# Minibinder mutations against a UPF0033 domain-containing protein

Target, a UPF0033 domain-containing protein: MTGPQHPEAPGLTVDGAGLLCVTLLLRLRAAVADAPAGTLVHVRATDPAAPLDLPAWCHLTGHRYLGEVDEETYALRLAADPNPTRADAPWHRADG

Starting minibinder: MSLEEFVRKLEKAKPKELVEISREFIDENPDDPEAVEFGMAIHMLLHLNGKEKGLKEALKKDPNDEDAKELLKDVMEEKAMVLKLLKNN

Computed backbone of the complex, before any changes:
Amino acid sequence: MTGPQHPEAPGLTVDGAGLLCVTLLLRLRAAVADAPAGTLVHVRATDPAAPLDLPAWCHLTGHRYLGEVDEETYALRLAADPNPTRADAPWHRADG
Amino acid sequence: MSLEEFVRKLEKAKPKELVEISREFIDENPDDPEAVEFGMAIHMLLHLNGKEKGLKEALKKDPNDEDAKELLKDVMEEKAMVLKLLKNN
Repeated sequence: MTGPQHPEAPGLTVDGAGLLCVTLLLRLRAAVADAPAGTLVHVRATDPAAPLDLPAWCHLTGHRYLGEVDEETYALRLAADPNPTRADAPWHRADG
Repeated sequence: MSLEEFVRKLEKAKPKELVEISREFIDENPDDPEAVEFGMAIHMLLHLNGKEKGLKEALKKDPNDEDAKELLKDVMEEKAMVLKLLKNN
């Protein structure tokens, strides 16, 4: 590595600390609903399932999972045309 | 692995193996969104079962722990959401 890099500041932060897995995804789903494509999102999540649930949710929606950027903080980038998930089951695609 | 093999592995797994088995199943089926949805649901359910057990044990030791009572209620509500979809799909 040949020099320092400045991390990109997020356009949106989602505080999911203390939230259970379903509620975390519901909070994230709601927070990004009106955000523009390409927005960098940082999600704070303390549930041990978060590093499985967040990339899987990104896979289902089409958002780009970027990984853990700090302890208990994960990053994703919003897709231009995401697949919606159900309001009563955020791990499930709405039309699916 | 097949869905049936996945369920059998989970039924025999130790609690600390559940996340890795679920990740393996999802990773083996990356182009099958139904498999991803099912894998997430099973993993969420097993994770919530573990939290339920821990909270019930805590409430045996301190029945007046209002934070634990509230969290247990939230856990049971999330389990109901997951179970409803698993039974109806």

Every structure and outcome here is a computed prediction, not a laboratory measurement.

## Step 1: L48V

Binder Leu48, in helix 3, rests against target Cys21. With valine, the predicted interaction loses strength against the baseline, the best design so far and here the starting one. No reliable bound arrangement emerges, so the new contacts are unknown. Valine may be too short to reach the cysteine, and it suits a helix less well.

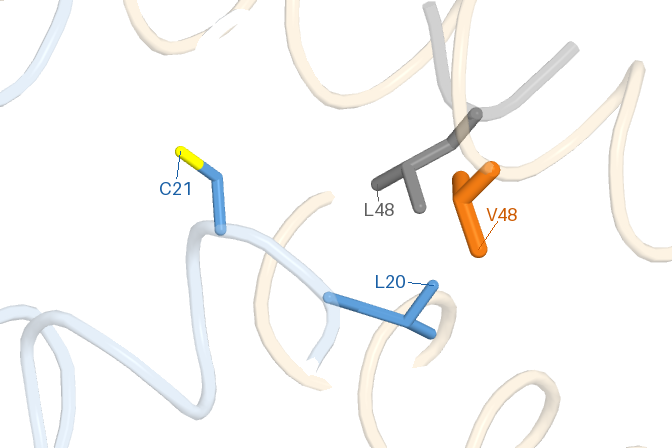
L48V beside target Leu20 and Cys21, with the old side chain gray, the new one orange and target residues blue. Dashes in these pictures mark polar contacts in a single prediction; the description keeps to bonds found in a majority of the models.

## Step 2: P33Q

Binder Pro33, early in helix 3, touches target Arg93. Glutamine here reads as a loss in predicted affinity. The binder cannot be placed on the target with confidence. Proline's rigid ring may help set the start of the helix.

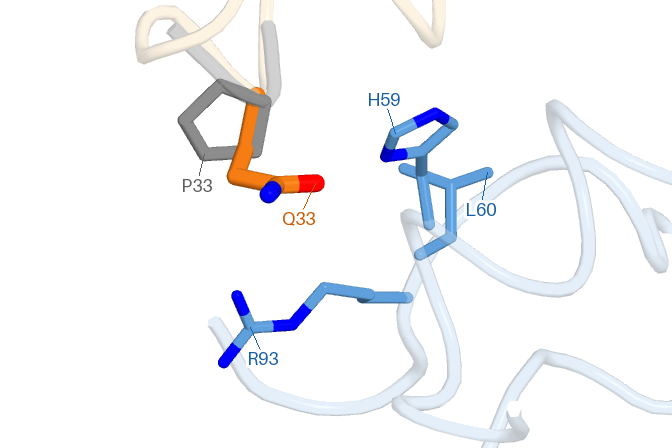
P33Q with target His59, Leu60 and Arg93.

## Step 3: L85Y

Binder Leu85, in helix 4, lies against target Trp91 and His92. The tyrosine variant is expected to bind far more strongly, and L85Y joins the baseline. Tyrosine keeps both partners, and its broad ring probably fits their aromatic side chains better. Elsewhere, binder Lys51 gains a salt bridge to target Asp47.

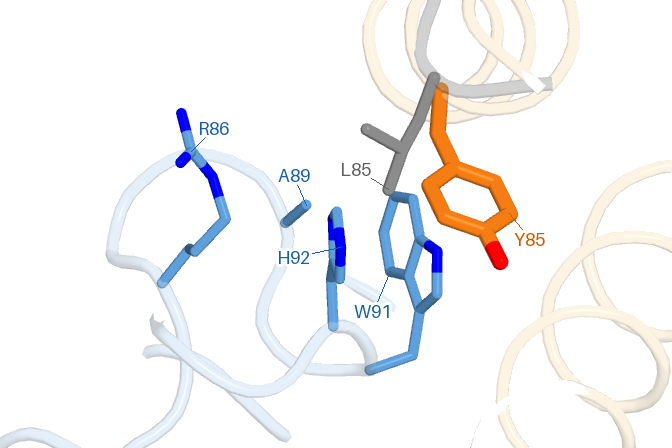
L85Y with target Arg86, Ala89, Trp91 and His92.

## Step 4: E78L

Binder Glu78, in helix 4, touches target Leu20 and Val22. It also hydrogen-bonds to the target backbone at Val22 and Thr23, and to that threonine's side chain. Modeled with leucine, binding appears greatly impaired. The packing partners remain, but the hydrogen bonds vanish, as does the salt bridge from binder Lys51 to target Asp47. A bulky nonpolar group probably sits badly against these polar atoms.

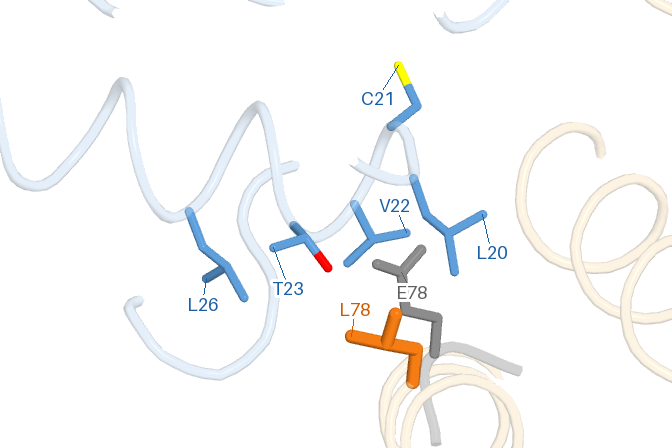
E78L with target Leu20, Cys21, Val22, Thr23 and Leu26.

## Step 5: E78D

Aspartate shortens binder Glu78, the hydrogen-bond partner of target Val22 and Thr23, by one carbon. The predicted call is reduced binding. The bond to the threonine side chain survives, but both backbone bonds go. The charge is unchanged, which suggests that it is now poorly placed.

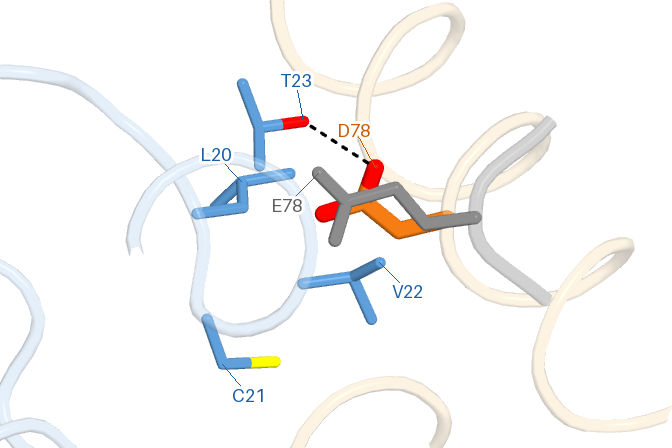
E78D with target Leu20, Cys21, Val22 and Thr23.

## Step 6: E78T

Threonine puts a short, branched side chain where binder Glu78 meets target Leu20, Val22 and Thr23. The computed verdict on binding is unfavorable. Of these partners only Val22 remains, and binder Met44 and Leu48 both leave target Cys21. The cost may partly reflect this disturbed packing nearby.

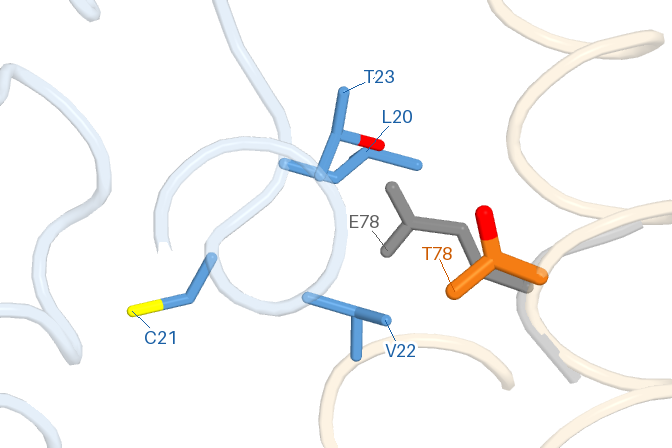
E78T with target Leu20, Cys21, Val22 and Thr23.

## Step 7: P30A

Binder Pro30, in the loop before helix 3, hydrogen-bonds through its backbone to target His59. With alanine, the modeled interaction gains strength, and P30A is carried forward alongside L85Y. The same bond persists, so the contacts do not explain the gain. A less constrained loop may settle more comfortably.

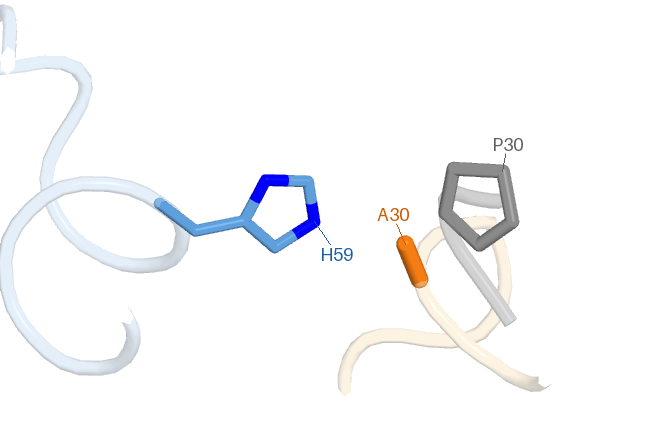
P30A with target His59.

## Step 8: E78P

Proline replaces binder Glu78, which touches target Leu20 and bonds to target Val22 and Thr23. The prediction suggests no real difference in affinity, and the baseline keeps glutamate. Proline touches only target Val22 and makes none of the hydrogen bonds, so they are not indispensable. New packing, including binder Val19 on target Leu52 and binder Met81 on target Leu26, might compensate. Other contacts are lost, however, and the tolerance has no clear explanation.

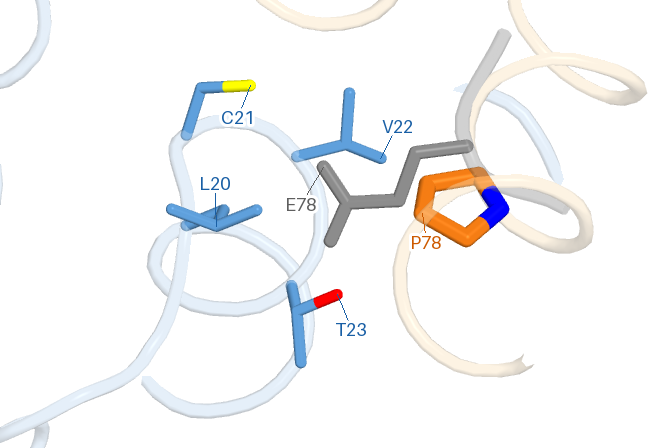
E78P with target Leu20, Cys21, Val22 and Thr23.

## Step 9: E37P

Binder Glu37, in helix 3, touches target Leu60 and His92 and holds target Arg93 through a salt bridge and a hydrogen bond to its backbone. The proline variant is expected to bind far more weakly than the baseline. Proline meets target Trp91 and His92, but both polar links disappear, and binder Pro33 also loses the arginine. Releasing that residue is the likely cost, perhaps compounded by helix strain.

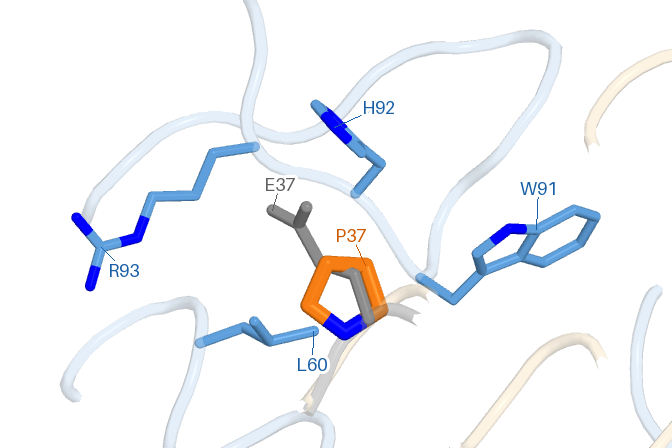
E37P with target Leu60, Trp91, His92 and Arg93.

## Step 10: E37L

Leucine replaces binder Glu37, the charged partner of target Arg93. In the model, this appears to impair binding severely. No dependable docked structure is available to inspect. Since leucine suits helices, the missing acidic group is the simplest explanation for both results at this position.

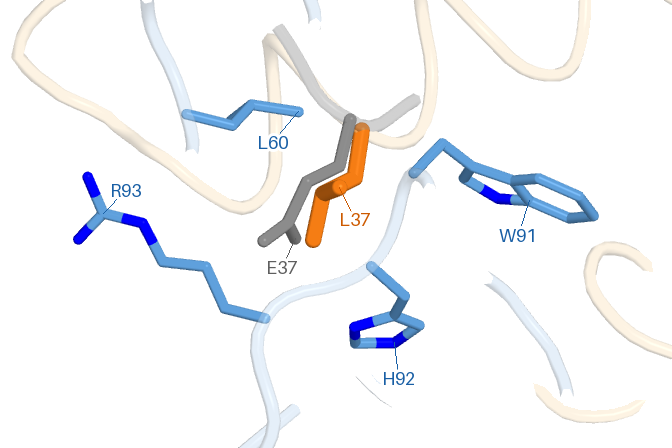
E37L with target Leu60, Trp91, His92 and Arg93.

## Step 11: F38K

Binder Phe38, in helix 3, has no consistent contact with the target. For lysine, the predicted call is greatly enhanced binding, and F38K joins the baseline. Lysine has no regular target partner either, although binder His47 now reaches target Cys21. That hardly explains so large a gain, which may come indirectly from how the binder's helices sit together.

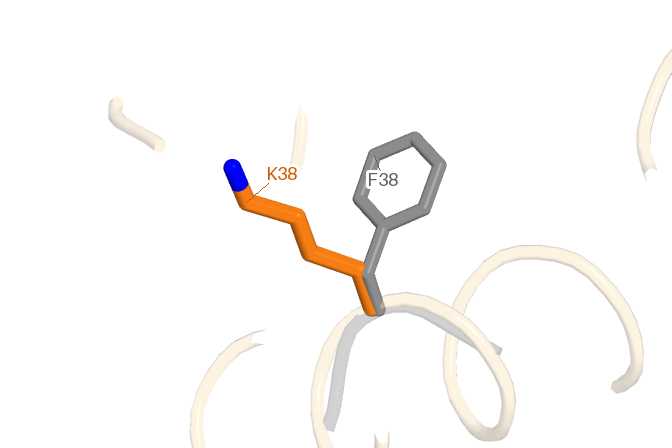
F38K, with no target residue near enough to be drawn.

## Step 12: Y85F

Phenylalanine removes the hydroxyl from binder Tyr85, which lies against target Trp91 and His92. The computed verdict on binding is neutral, and tyrosine stays. Both contacts persist, suggesting that the aromatic ring supplies the advantage over leucine.

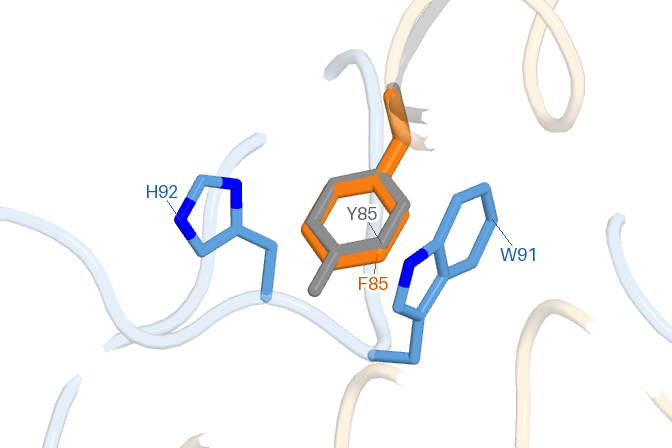
Y85F with target Trp91 and His92.

## Step 13: M40R

In the baseline, binder Met40 of helix 3 nestles among target Asp53, Ala56, Trp57 and Trp91. With arginine, the predicted interaction loses a great deal of strength. Arginine forms a salt bridge to target Asp53 and touches target Leu52 and Ala56, but leaves both tryptophans. The charge pair apparently cannot repay the loss of nonpolar packing.

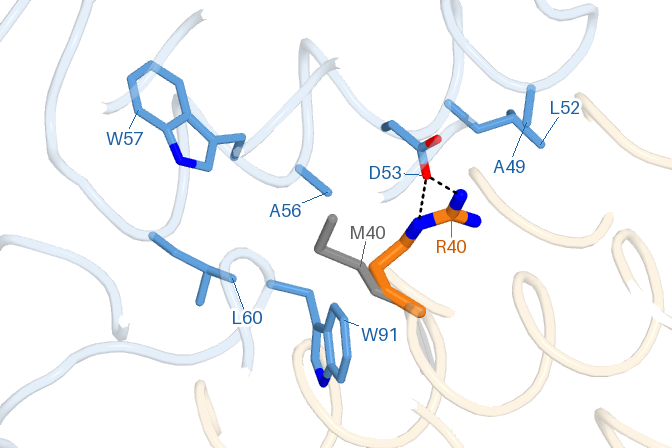
M40R with target Ala49, Leu52, Asp53, Ala56, Trp57, Leu60 and Trp91.

## Step 14: M44Q

Binder Met44, a turn further along helix 3, spans target Cys21 and Trp91. Glutamine reads as a large loss in predicted affinity. It trades those partners for target Val22 and a hydrogen bond to target Asp53, while binder His47 and Leu48 also lose target Cys21. The two side chains are similar in size, so polarity is the likely problem.

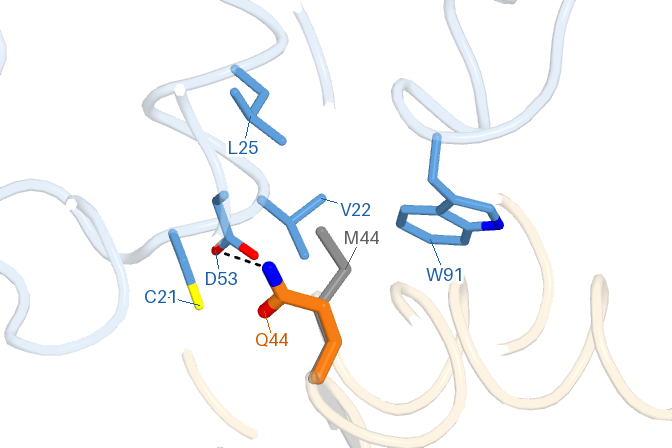
M44Q with target Cys21, Val22, Leu25, Asp53 and Trp91.

## Step 15: N89H

Asn89, the binder's last residue, only grazes target His92. The histidine variant is expected to bind on par with the baseline and is not kept. It makes fuller contact with the same residue, but a chain end may be too mobile for that to matter.

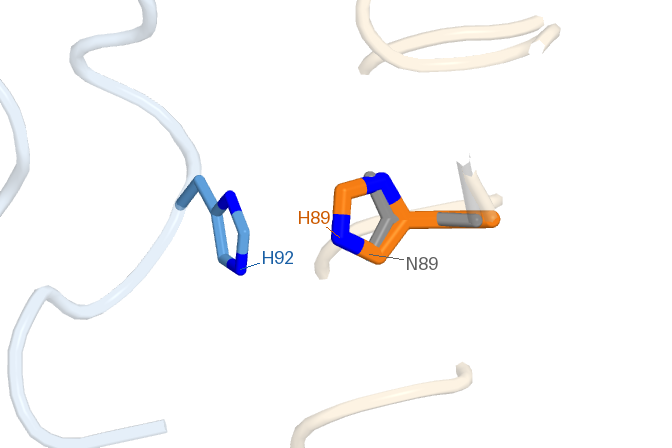
N89H with target His92.

## Step 16: E78L

Leucine again replaces binder Glu78 beside target Leu20, Val22 and Thr23, now with P30A + F38K also present. Modeled binding appears greatly impaired. Leucine keeps the nonpolar contacts without the hydrogen bonds, and binder Met44 and His47 lose target Cys21. The apparent mismatch with this polar spot thus holds in both backgrounds.

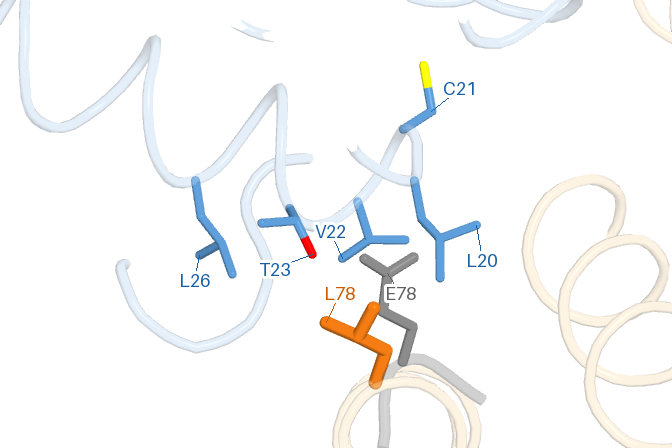
E78L with target Leu20, Cys21, Val22, Thr23 and Leu26.

## Step 17: E78K

Lysine reverses the charge that binder Glu78 presents to target Val22 and Thr23. The predicted call is sharply reduced binding. Lysine lies along target Leu20, Val22, Thr23 and Leu26 without hydrogen bonding, and binder Met44, His47 and Leu48 all lose target Cys21. A target helix begins here, and its exposed backbone NH groups probably disfavor a long, positive side chain.

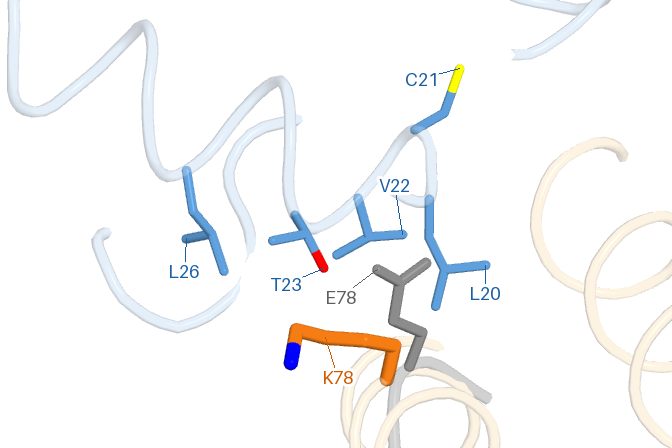
E78K with target Leu20, Cys21, Val22, Thr23 and Leu26.

## Step 18: E78N

Asparagine offers a neutral amide where binder Glu78 bonds to target Val22 and Thr23. The computed verdict is no real change in binding, and glutamate stays. Asparagine reproduces the packing and hydrogen bonds, suggesting that negative charge is unnecessary. Elsewhere, binder Met81 gains target Leu26, and binder Lys51 loses its salt bridge.

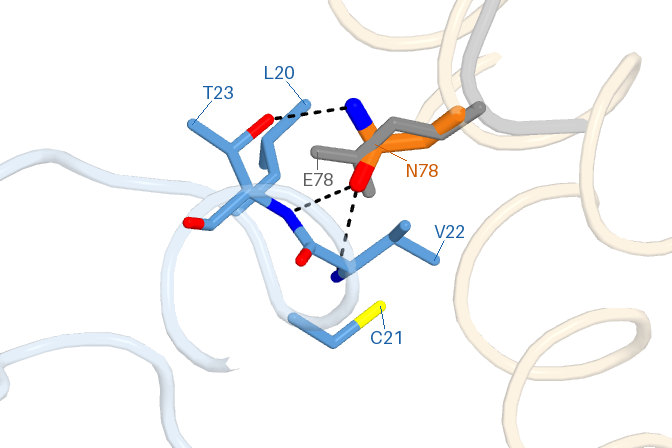
E78N with target Leu20, Cys21, Val22 and Thr23.

## Final design: P30A + F38K + L85Y

The best design is the baseline set in step 11, with a confidently modeled interface and far stronger predicted binding than the start.

Final sequence: MSLEEFVRKLEKAKPKELVEISREFIDENADDPEAVEKGMAIHMLLHLNGKEKGLKEALKKDPNDEDAKELLKDVMEEKAMVLKYLKNN

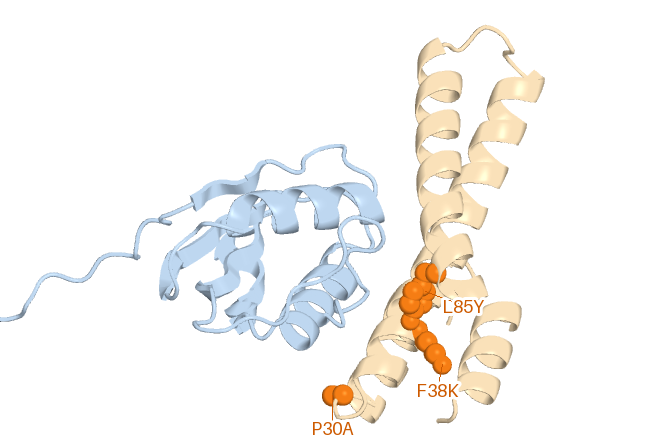
The whole final complex, with the target pale blue, the binder pale orange and the side chains of P30A + F38K + L85Y as orange spheres.

## What this target wants from a binder

The predictions favor a nonpolar center on binder helix 3, with Met40, Met44 and Leu48 covering target Trp57, Trp91 and Cys21. On helix 4, they favor tyrosine or phenylalanine at binder position 85, against target Trp91 and His92.

Around that center, they favor binder Glu37 paired with target Arg93, and glutamate or asparagine at binder position 78, bonding to target Val22 and Thr23. Proline is also tolerated at 78, for unclear reasons. The binder fares better with Ala30, Pro33 and Lys38 than with the alternatives tried, possibly through effects on its own shape.

In the binder, the predictions argue against arginine at 40, glutamine at 33 or 44, valine at 48, proline or leucine at 37, and leucine, lysine, aspartate or threonine at 78. They also warn against gaining a polar bond to target Asp53 at the expense of nonpolar packing.